# Designing a minibinder against a nucleotidyltransferase domain-containing protein

This site on a nucleotidyltransferase domain-containing protein from a Betaproteobacteria bacterium poses a problem of mixed chemistry. Acidic and basic side chains lie among loops that offer exposed backbone, leucine and tyrosine. A binder has to cover the nonpolar parts while leaving buried polar groups with suitable partners.

Target sequence: MELISAKKKRGRPATGRAIPAAERARRYRARLRARGVRLKSVMRRDPVLEAVRFDPDTLLTPGEQDALRRFCAGFRRLARLPQRAAVFGSRARGGSDERSDLDVAVFLGTARDRDAESRLSALAEEAARRYRSGRYGIYLRPVPLYSRTDAAFAAAIGRDMETIWIAPK

The starting design was a 68-residue minibinder with two helices joined by a loop.

Starting sequence: MPFDDMSPAEFRLYLSAQISRVADDLMARSGASNEADLSDPDYDALDRFAYRARKAYKAYRRADDERR

Computed backbone of the complex, before any changes:
């Protein structure tokens, strides 16, 4: 038989007994919902952010998904929108590599895009900064790709790619 | 929920749900509001679980391809 002490009236010190696990979980979920509501509000006003989609069966963690949303939302600050973005590489495939980077292919089309080449790394760093703690964290590594020059590379990674963003019309 | 009868797509969906559950459980137990607030050992546990899930999916898909 489990007994939970009755909560005392206001003005009386708490017993110091543990906040029930259910109460801690409710507080945590309330914080997540508040963050989710703010993100959804931004998504309704930002077609670039709204274009982020994850497969229902994605193997990305929630933090990786959030970092990727923030990264793709940053595309609106580029001079020209990329065509598509997809995660790939050993982290997406679940390899045993010590490498912690999450590789993100960013398809830029056919014309050379020096603006994207110079700015994608900074956008990735900004998007993932909150997910870096101590020696561990989420590190995004954008890889700009062009339709013709990188066609063989794109074909080689294609089986294990997960497309997460396609430019909005 | 027997793994032997799952398609690769069903198995991936199962693994996806497990990653989400592990992430949520670690954050709830520690009072963290997101992965960034996890201790290094808890983040490492989540990261290792996610890598193992991805590796398991790849192996499962490969085995299924070989039967076709």
């Amino acid at each position: 038989m489990e007994l939970i002490s009755a909560k005392k009236k206001r003005g009386r010190p708490a017993t110091g007994r543990a906040i029930p696990a259910a109460e801690r979980a409710r507080r945590y979920r309330a914080r997540l919902r508040a963050r989710g509501v703010r993100l959804k509000s931004v998504m309704r006003r930002d077609p670039v952010l709204e274009a982020v989609r994850f497969d229902p069966d994605t193997l990305l963690t929630p933090g990786e998904q959030d970092a990727l949303r923030r990264f793709c939302a940053g595309f609106r600050r580029l001079a020209r929108l990329p065509q598509r973005a997809a995660v790939f590489g050993s982290r997406a495939r679940g390899g045993s590599d010590e490498r912690s980077d999450l590789d993100v292919a960013v398809f830029l089309g056919t014309a050379r895009d020096r603006d994207a080449e110079s700015r994608l790394s900074a956008l990735a760093e900004e998007a993932a900064r909150r997910y870096r703690s101590g020696r561990y964290g989420i590190y995004l590594r954008p890889v700009p790709l062009y339709s013709r020059t990188d066609a063989a590379f794109a074909a080689a990674i294609g089986r294990d790619m997960e497309t997460i963003w396609i430019a909005p019309k | 929920m027997p793994f032997d009868d799952m398609s690769p797509a069903e198995f991936r969906l199962y693994l996806s749900a497990q990653i989400s559950r592990v992430a949520d459980d670690l954050m709830a137990r520690s009072g963290a509001s997101n992965e960034a607030d996890l201790s290094d050992p808890d983040y490492d546990a989540l990261d290792r679980f996610a890598y193992r899930a991805r590796k398991a999916y790849k192996a499962y898909r490969r085995a299924d391809d070989e039967r076709r």

All structures and effects reported here came from computer predictions, and none was measured. Each mutant was built on and compared with the template, meaning the best design up to that point. Changes always refer to binder residues.

1. R54Y and R61L replaced two arginines in helix 2. R54 had hydrogen-bonded to the target backbone at L59 and R91 and formed a salt bridge with target E64, while R61 had paired with target D160. The mutant was expected to be a much weaker binder. The model could not place it reliably, probably because neither replacement could supply the charge or the multiple hydrogen bonds of an arginine.

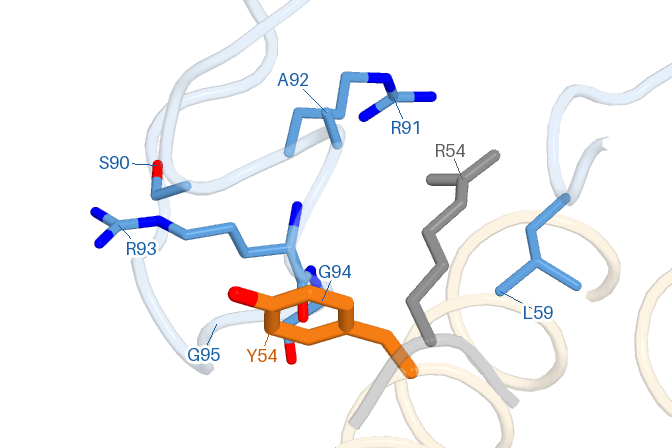
R54Y laid onto the template's pose near target L59, R91 and A92, with the old side chain gray, the new one orange and target residues blue. Here and below, any dashes link polar atoms that lie close in one sampled model; the text counts only contacts that most of the models share.

2. Y51A and R61Q, both in helix 2, removed a ring resting on target G94 and the charge paired with target D160. The predicted effect was neutral. A51 only grazed target G95 and S96, and Q61 found no lasting partner, although binder L13 and S16 picked up target P56. Neither original contact appeared essential in this setting.

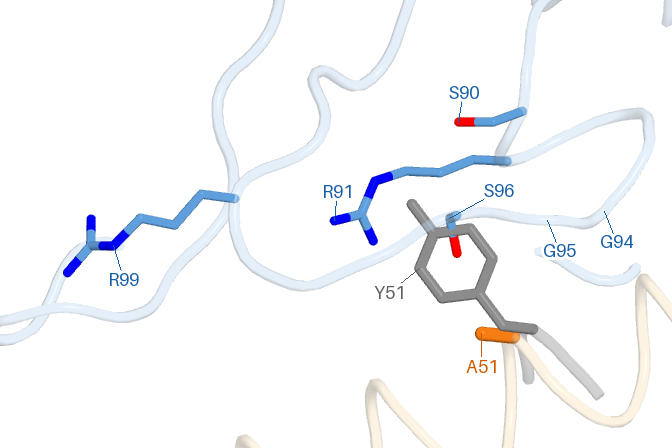
Y51A beside target G94, G95 and S96.

3. I19H altered a helix 1 residue packed against target L59 and T61. It came with E35T in the loop, where the glutamate had hydrogen-bonded to target T61 and the G63 backbone. The modelled interaction became much weaker, with no dependable binding arrangement. Histidine may have been too polar for its patch, or threonine too short to reach the glutamate's partners.

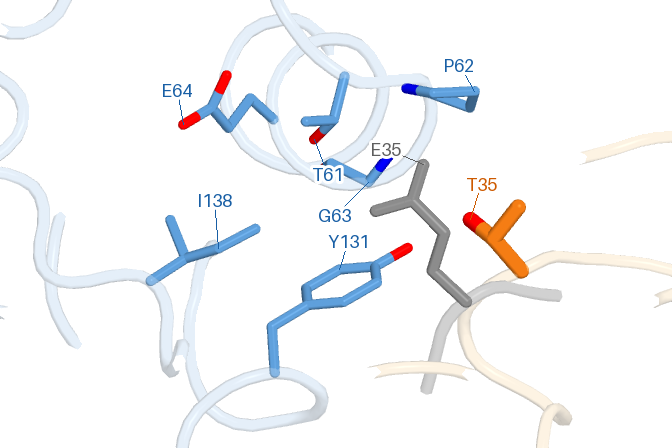
E35T near target T61, P62 and G63.

4. R12W replaced a helix 1 arginine that lay on target L59 and formed salt bridges with D57 and E162. K55R changed a helix 2 lysine that brushed target R93 and G94. The predicted effect was strongly negative, and the complex was left uncertain. A bulky, uncharged ring probably suited the acidic patch poorly, though arginine beside target R93 could also have contributed.

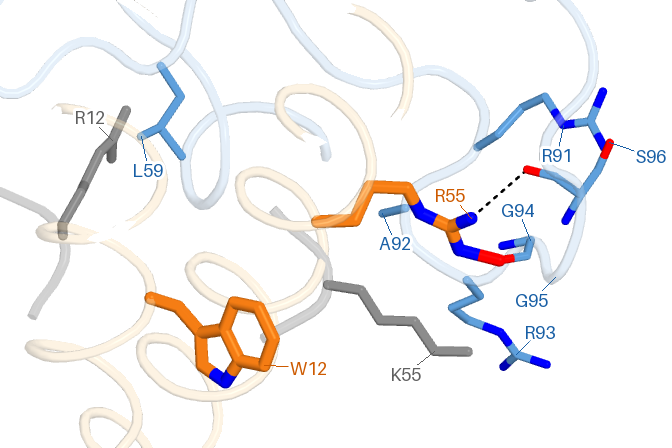
K55R and R12W, with target L59, R93 and G94.

5. E35Q and A36N changed neighboring loop residues. E35 had bonded to target T61 and G63, and A36 had rested on target R130 and Y131. This mutant was expected to be a weaker binder. Yet Q35 kept the same contacts, and N36 kept its packing and added a hydrogen bond to the R130 backbone, so the contacts did not explain the decline.

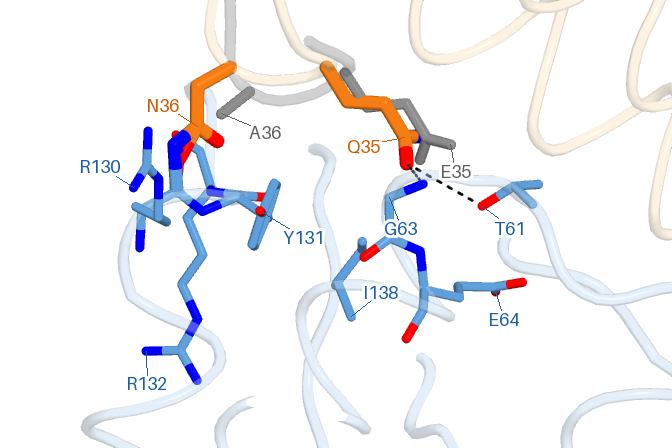
E35Q and A36N among target T61, G63, R130 and Y131.

6. Y51F took the hydroxyl off the ring on target G94, and R61K substituted lysine for the arginine paired with target D160. The modelled interaction weakened sharply, and no credible pose emerged. The cause was unclear, since more drastic changes at both positions had been tolerated in mutant 2.

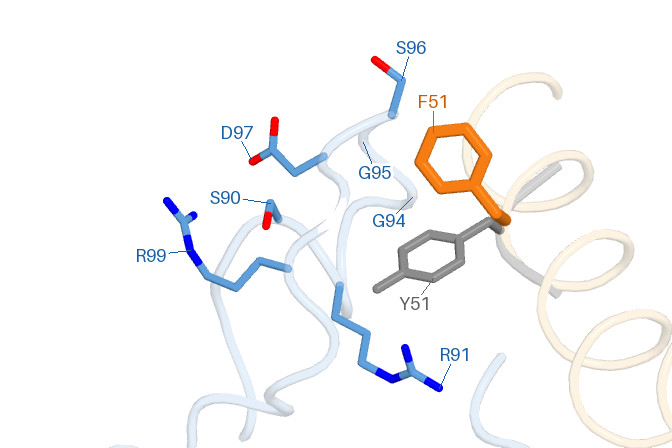
Y51F laid onto the template's pose near target G94, G95 and S96.

7. A50T and K55R enlarged helix 2 residues in only light contact with the target, A50 at T61 and K55 at R93 and G94. The predicted effect was strongly negative. The binder had no well-defined placement. Branched threonine may have crowded the interface, but K55R was also present in mutant 4 and could have been responsible.

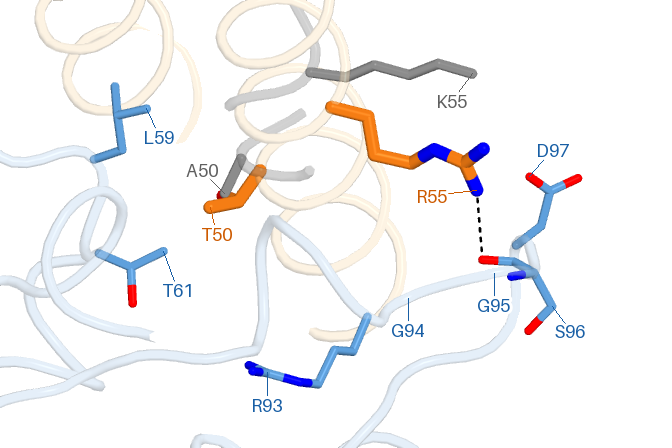
K55R and A50T, with target T61, R93 and G94.

8. L13I and L15I changed helix 1 leucines, the first packed on target D57 and the second just reaching target L59. A weaker binder was expected. Both isoleucines packed on those same residues, but the pose shifted and binder R12 lost its salt bridge to target E162. Branching close to the backbone may have altered how the helix sat.

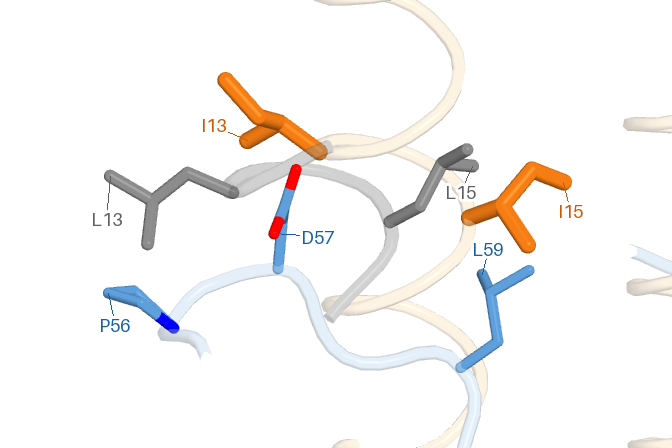
L13I and L15I beside target P56, D57 and L59.

9. R12K changed the helix 1 arginine at target D57, L59 and E162, while D47G removed the helix 2 aspartate paired with target R91. The modelled interaction became much stronger, and this mutant became the template. K12 kept the D57 salt bridge and L59 packing but lost E162, and G47 only skimmed target Y136. Elsewhere, binder S16 bonded to the target P56 backbone, N34 bonded to target Y131, and R48 packed on target Y136. Removing an acid near target E64 may have let the binder settle better, although the two changes were not tested separately.

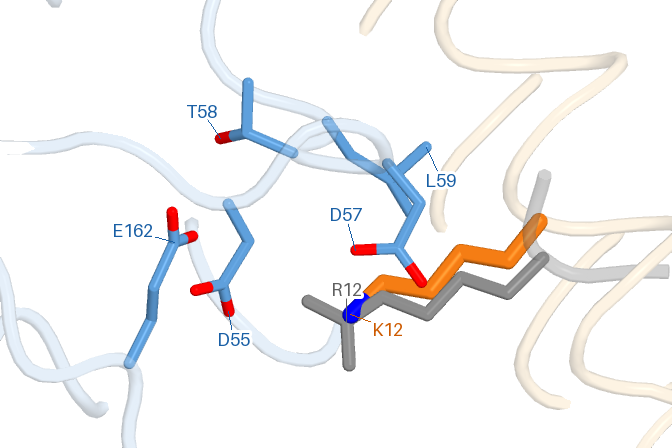
R12K near target D57, L59 and E162.

10. I19H in helix 1 was combined with A50N in helix 2. I19 had covered target L59 and T61, and A50 had lain at the edge of T61. The mutant was expected to be a far weaker binder, and its position on the target was unresolved. As in mutant 3, histidine probably suited the nonpolar contact poorly, but the larger residue at 50 was another possible cause.

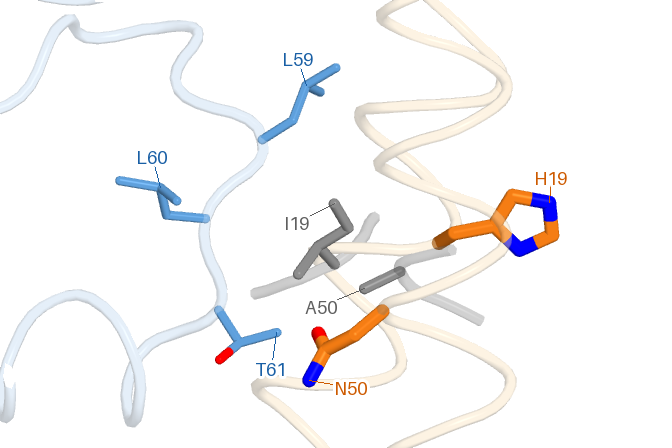
I19H and A50N laid onto the template's pose at target L59, L60 and T61.

11. R48E and K58F replaced basic residues in helix 2. R48 had packed on target Y136, and K58 had sat close to the like charge of target R93. The predicted effect was positive, and both changes passed into the new template. E48 packed on Y136 and hydrogen-bonded to it, while F58 lay against target R93 and D160. Binder Y51 also bonded to the target G95 backbone. Exchanging repulsion for ring packing at R93 plausibly helped, as may the new bond to Y136.

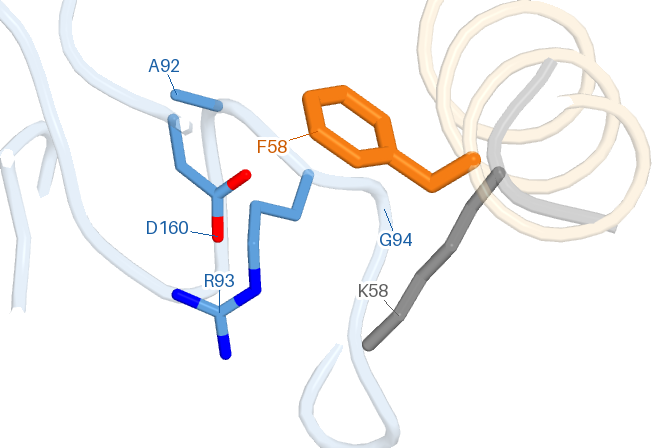
K58F beside target R93 and D160.

12. S16A removed a helix 1 hydroxyl bonded to the target backbone at P56 and T58. Y51S removed the helix 2 ring spanning target G94, G95, E98 and Y136. The modelled interaction was essentially unchanged. A16 still packed on target D57, S51 made only glancing contact, and binder K55 gained a backbone hydrogen bond with target R93. The lost contacts were apparently dispensable or compensated.

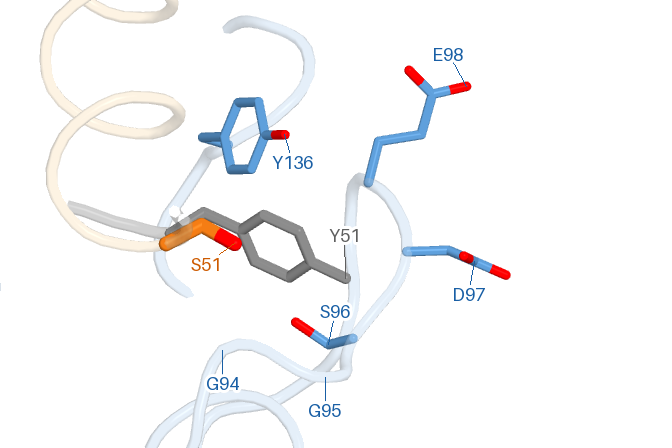
Y51S near target G94, G95, E98 and Y136.

13. K12H replaced the helix 1 lysine paired with target D57. R61W replaced the helix 2 arginine that paired with target D160 and lay against R159. The predicted effect was severely negative, with no convincing complex. Histidine is mostly uncharged at neutral pH and probably could not maintain the D57 salt bridge, while tryptophan may have been too bulky at 61.

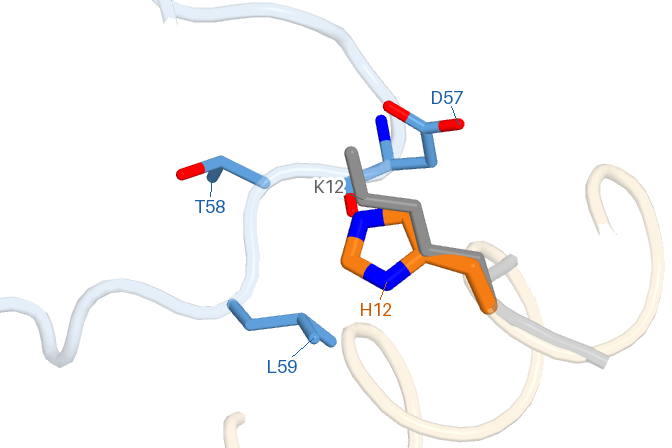
K12H laid onto the template's pose beside target D57, T58 and L59.

14. G47R and Y51K put basic side chains into helix 2, where G47 had skimmed target Y136 and Y51 had covered the target loop around G94. The mutant was expected to bind about as well as the template. R47 formed a salt bridge with target E64 and hydrogen bonds to T61 and the Y136 backbone, and K51 bonded to the target S96 backbone. Repulsion between R47 and target R91 may have offset these gains. Position 47 evidently did not have to be small.

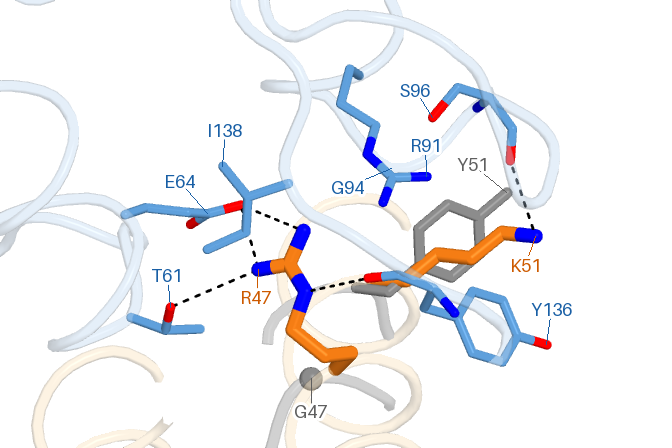
Y51K and G47R among target T61, E64, R91, G94, S96 and Y136.

15. Y51N shrank the ring on the target's G94 loop, and D65E lengthened the helix 2 acid paired with target R159. The predicted effect was negligible. N51 packed on target G94 and Y136, E65 kept the salt bridge, and binder D44 gained one with target R135. Either acid seemed able to reach the flexible R159.

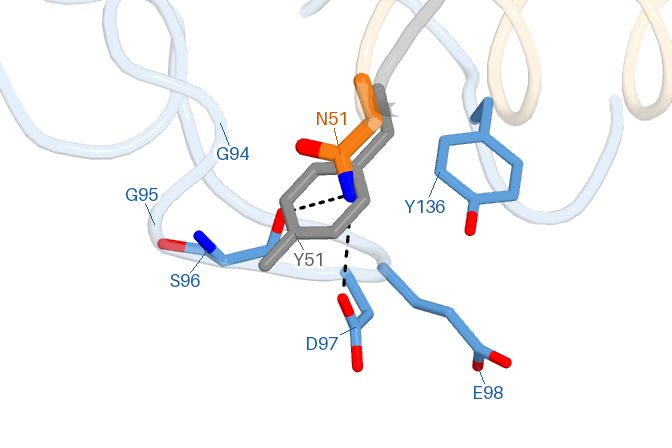
Y51N beside target G94, G95 and Y136.

16. L46N and E48M changed a helix 2 leucine in slight contact with target T61 and the glutamate bonded to target Y136. The modelled interaction became far weaker, and the binder could not be positioned with confidence. Methionine could not reproduce that hydrogen bond, and asparagine may have destabilized the helix or its packing.

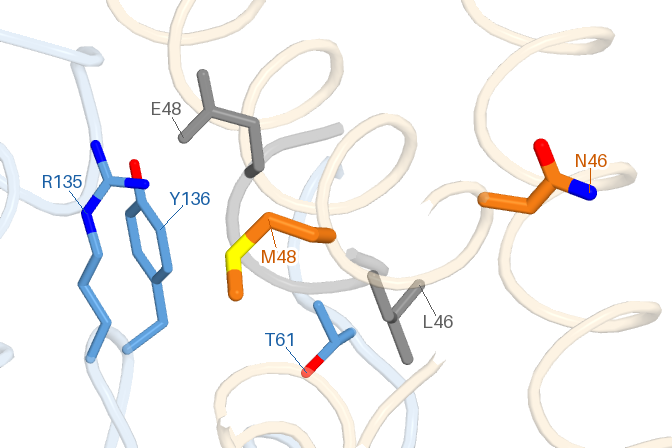
E48M and L46N laid onto the template's pose near target T61, R135 and Y136.

17. Y43F and F58H exchanged rings in helix 2. Y43 had hydrogen-bonded to the target Y131 backbone, and F58 had packed on target R93 and D160. Predicted binding stayed about level. F43 packed on target Y131, G137 and I138, and H58 retained the contacts of F58, suggesting that a ring mattered more than its polar groups at these positions.

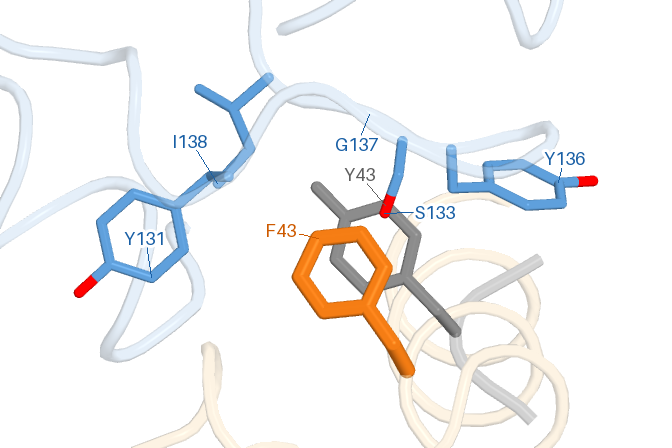
Y43F among target Y131, G137 and I138.

18. A9L enlarged a helix 1 residue at the fringe of target D57, and Y51W enlarged the ring on target G94, G95, E98 and Y136. The mutant was expected to be neither stronger nor weaker. L9 remained peripheral, and W51 reproduced most of the tyrosine's contacts, including the G95 backbone bond. The extra bulk apparently found little more to grip.

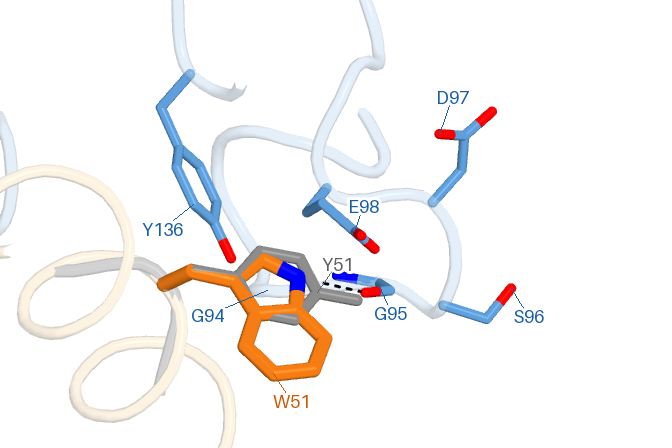
Y51W beside target G94, G95 and Y136.

The best design was mutant 11, carrying R12K, D47G, R48E and K58F. It was expected to be a much stronger binder than the starting design, and its interface was predicted with confidence.

Final sequence: MPFDDMSPAEFKLYLSAQISRVADDLMARSGASNEADLSDPDYDALGEFAYRARKAYFAYRRADDERR

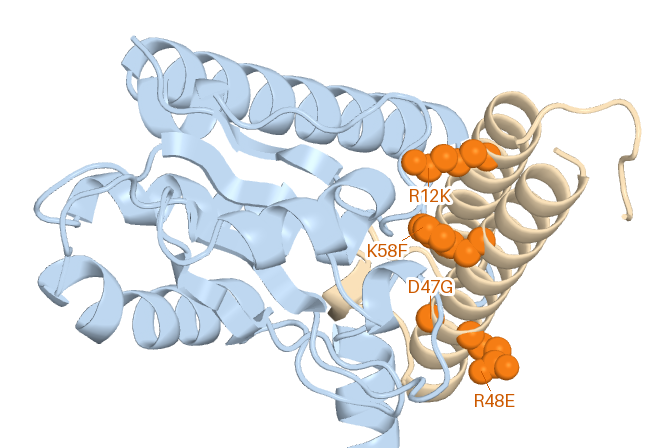
The final complex, with the target pale blue, the binder pale orange and side chains that differ from the start shown as orange spheres.

## What the predictions favored

Because changes came in pairs, these preferences are inferences. The target stretch from D57 to E64 appeared to anchor the binder. The predictions favored a basic residue at binder position 12 against D57, with lysine in the best design, and nonpolar I19 over L59 and T61. They also favored keeping E35 at T61 and G63, and R54 bonded to the target backbone and E64.

Along helix 2, the favored pattern was a non-acidic residue at 47, glutamate at 48 against target Y136, a ring at 58 against target R93, and an acid at 65 for target R159. Position 43 accepted tyrosine or phenylalanine. Position 51 tolerated side chains from alanine to tryptophan despite its extensive contacts, and S16 could lose its hydroxyl.

The changes to avoid were those found only in mutants predicted to be weaker. These included rings at 12 or 54, histidine at 19, larger polar residues at 50, K55R, and leucine, lysine or tryptophan at 61. The paired changes at 13 and 15, 35 and 36, and 46 and 48 were also disfavored. Added contacts alone did not reliably strengthen the modelled interaction.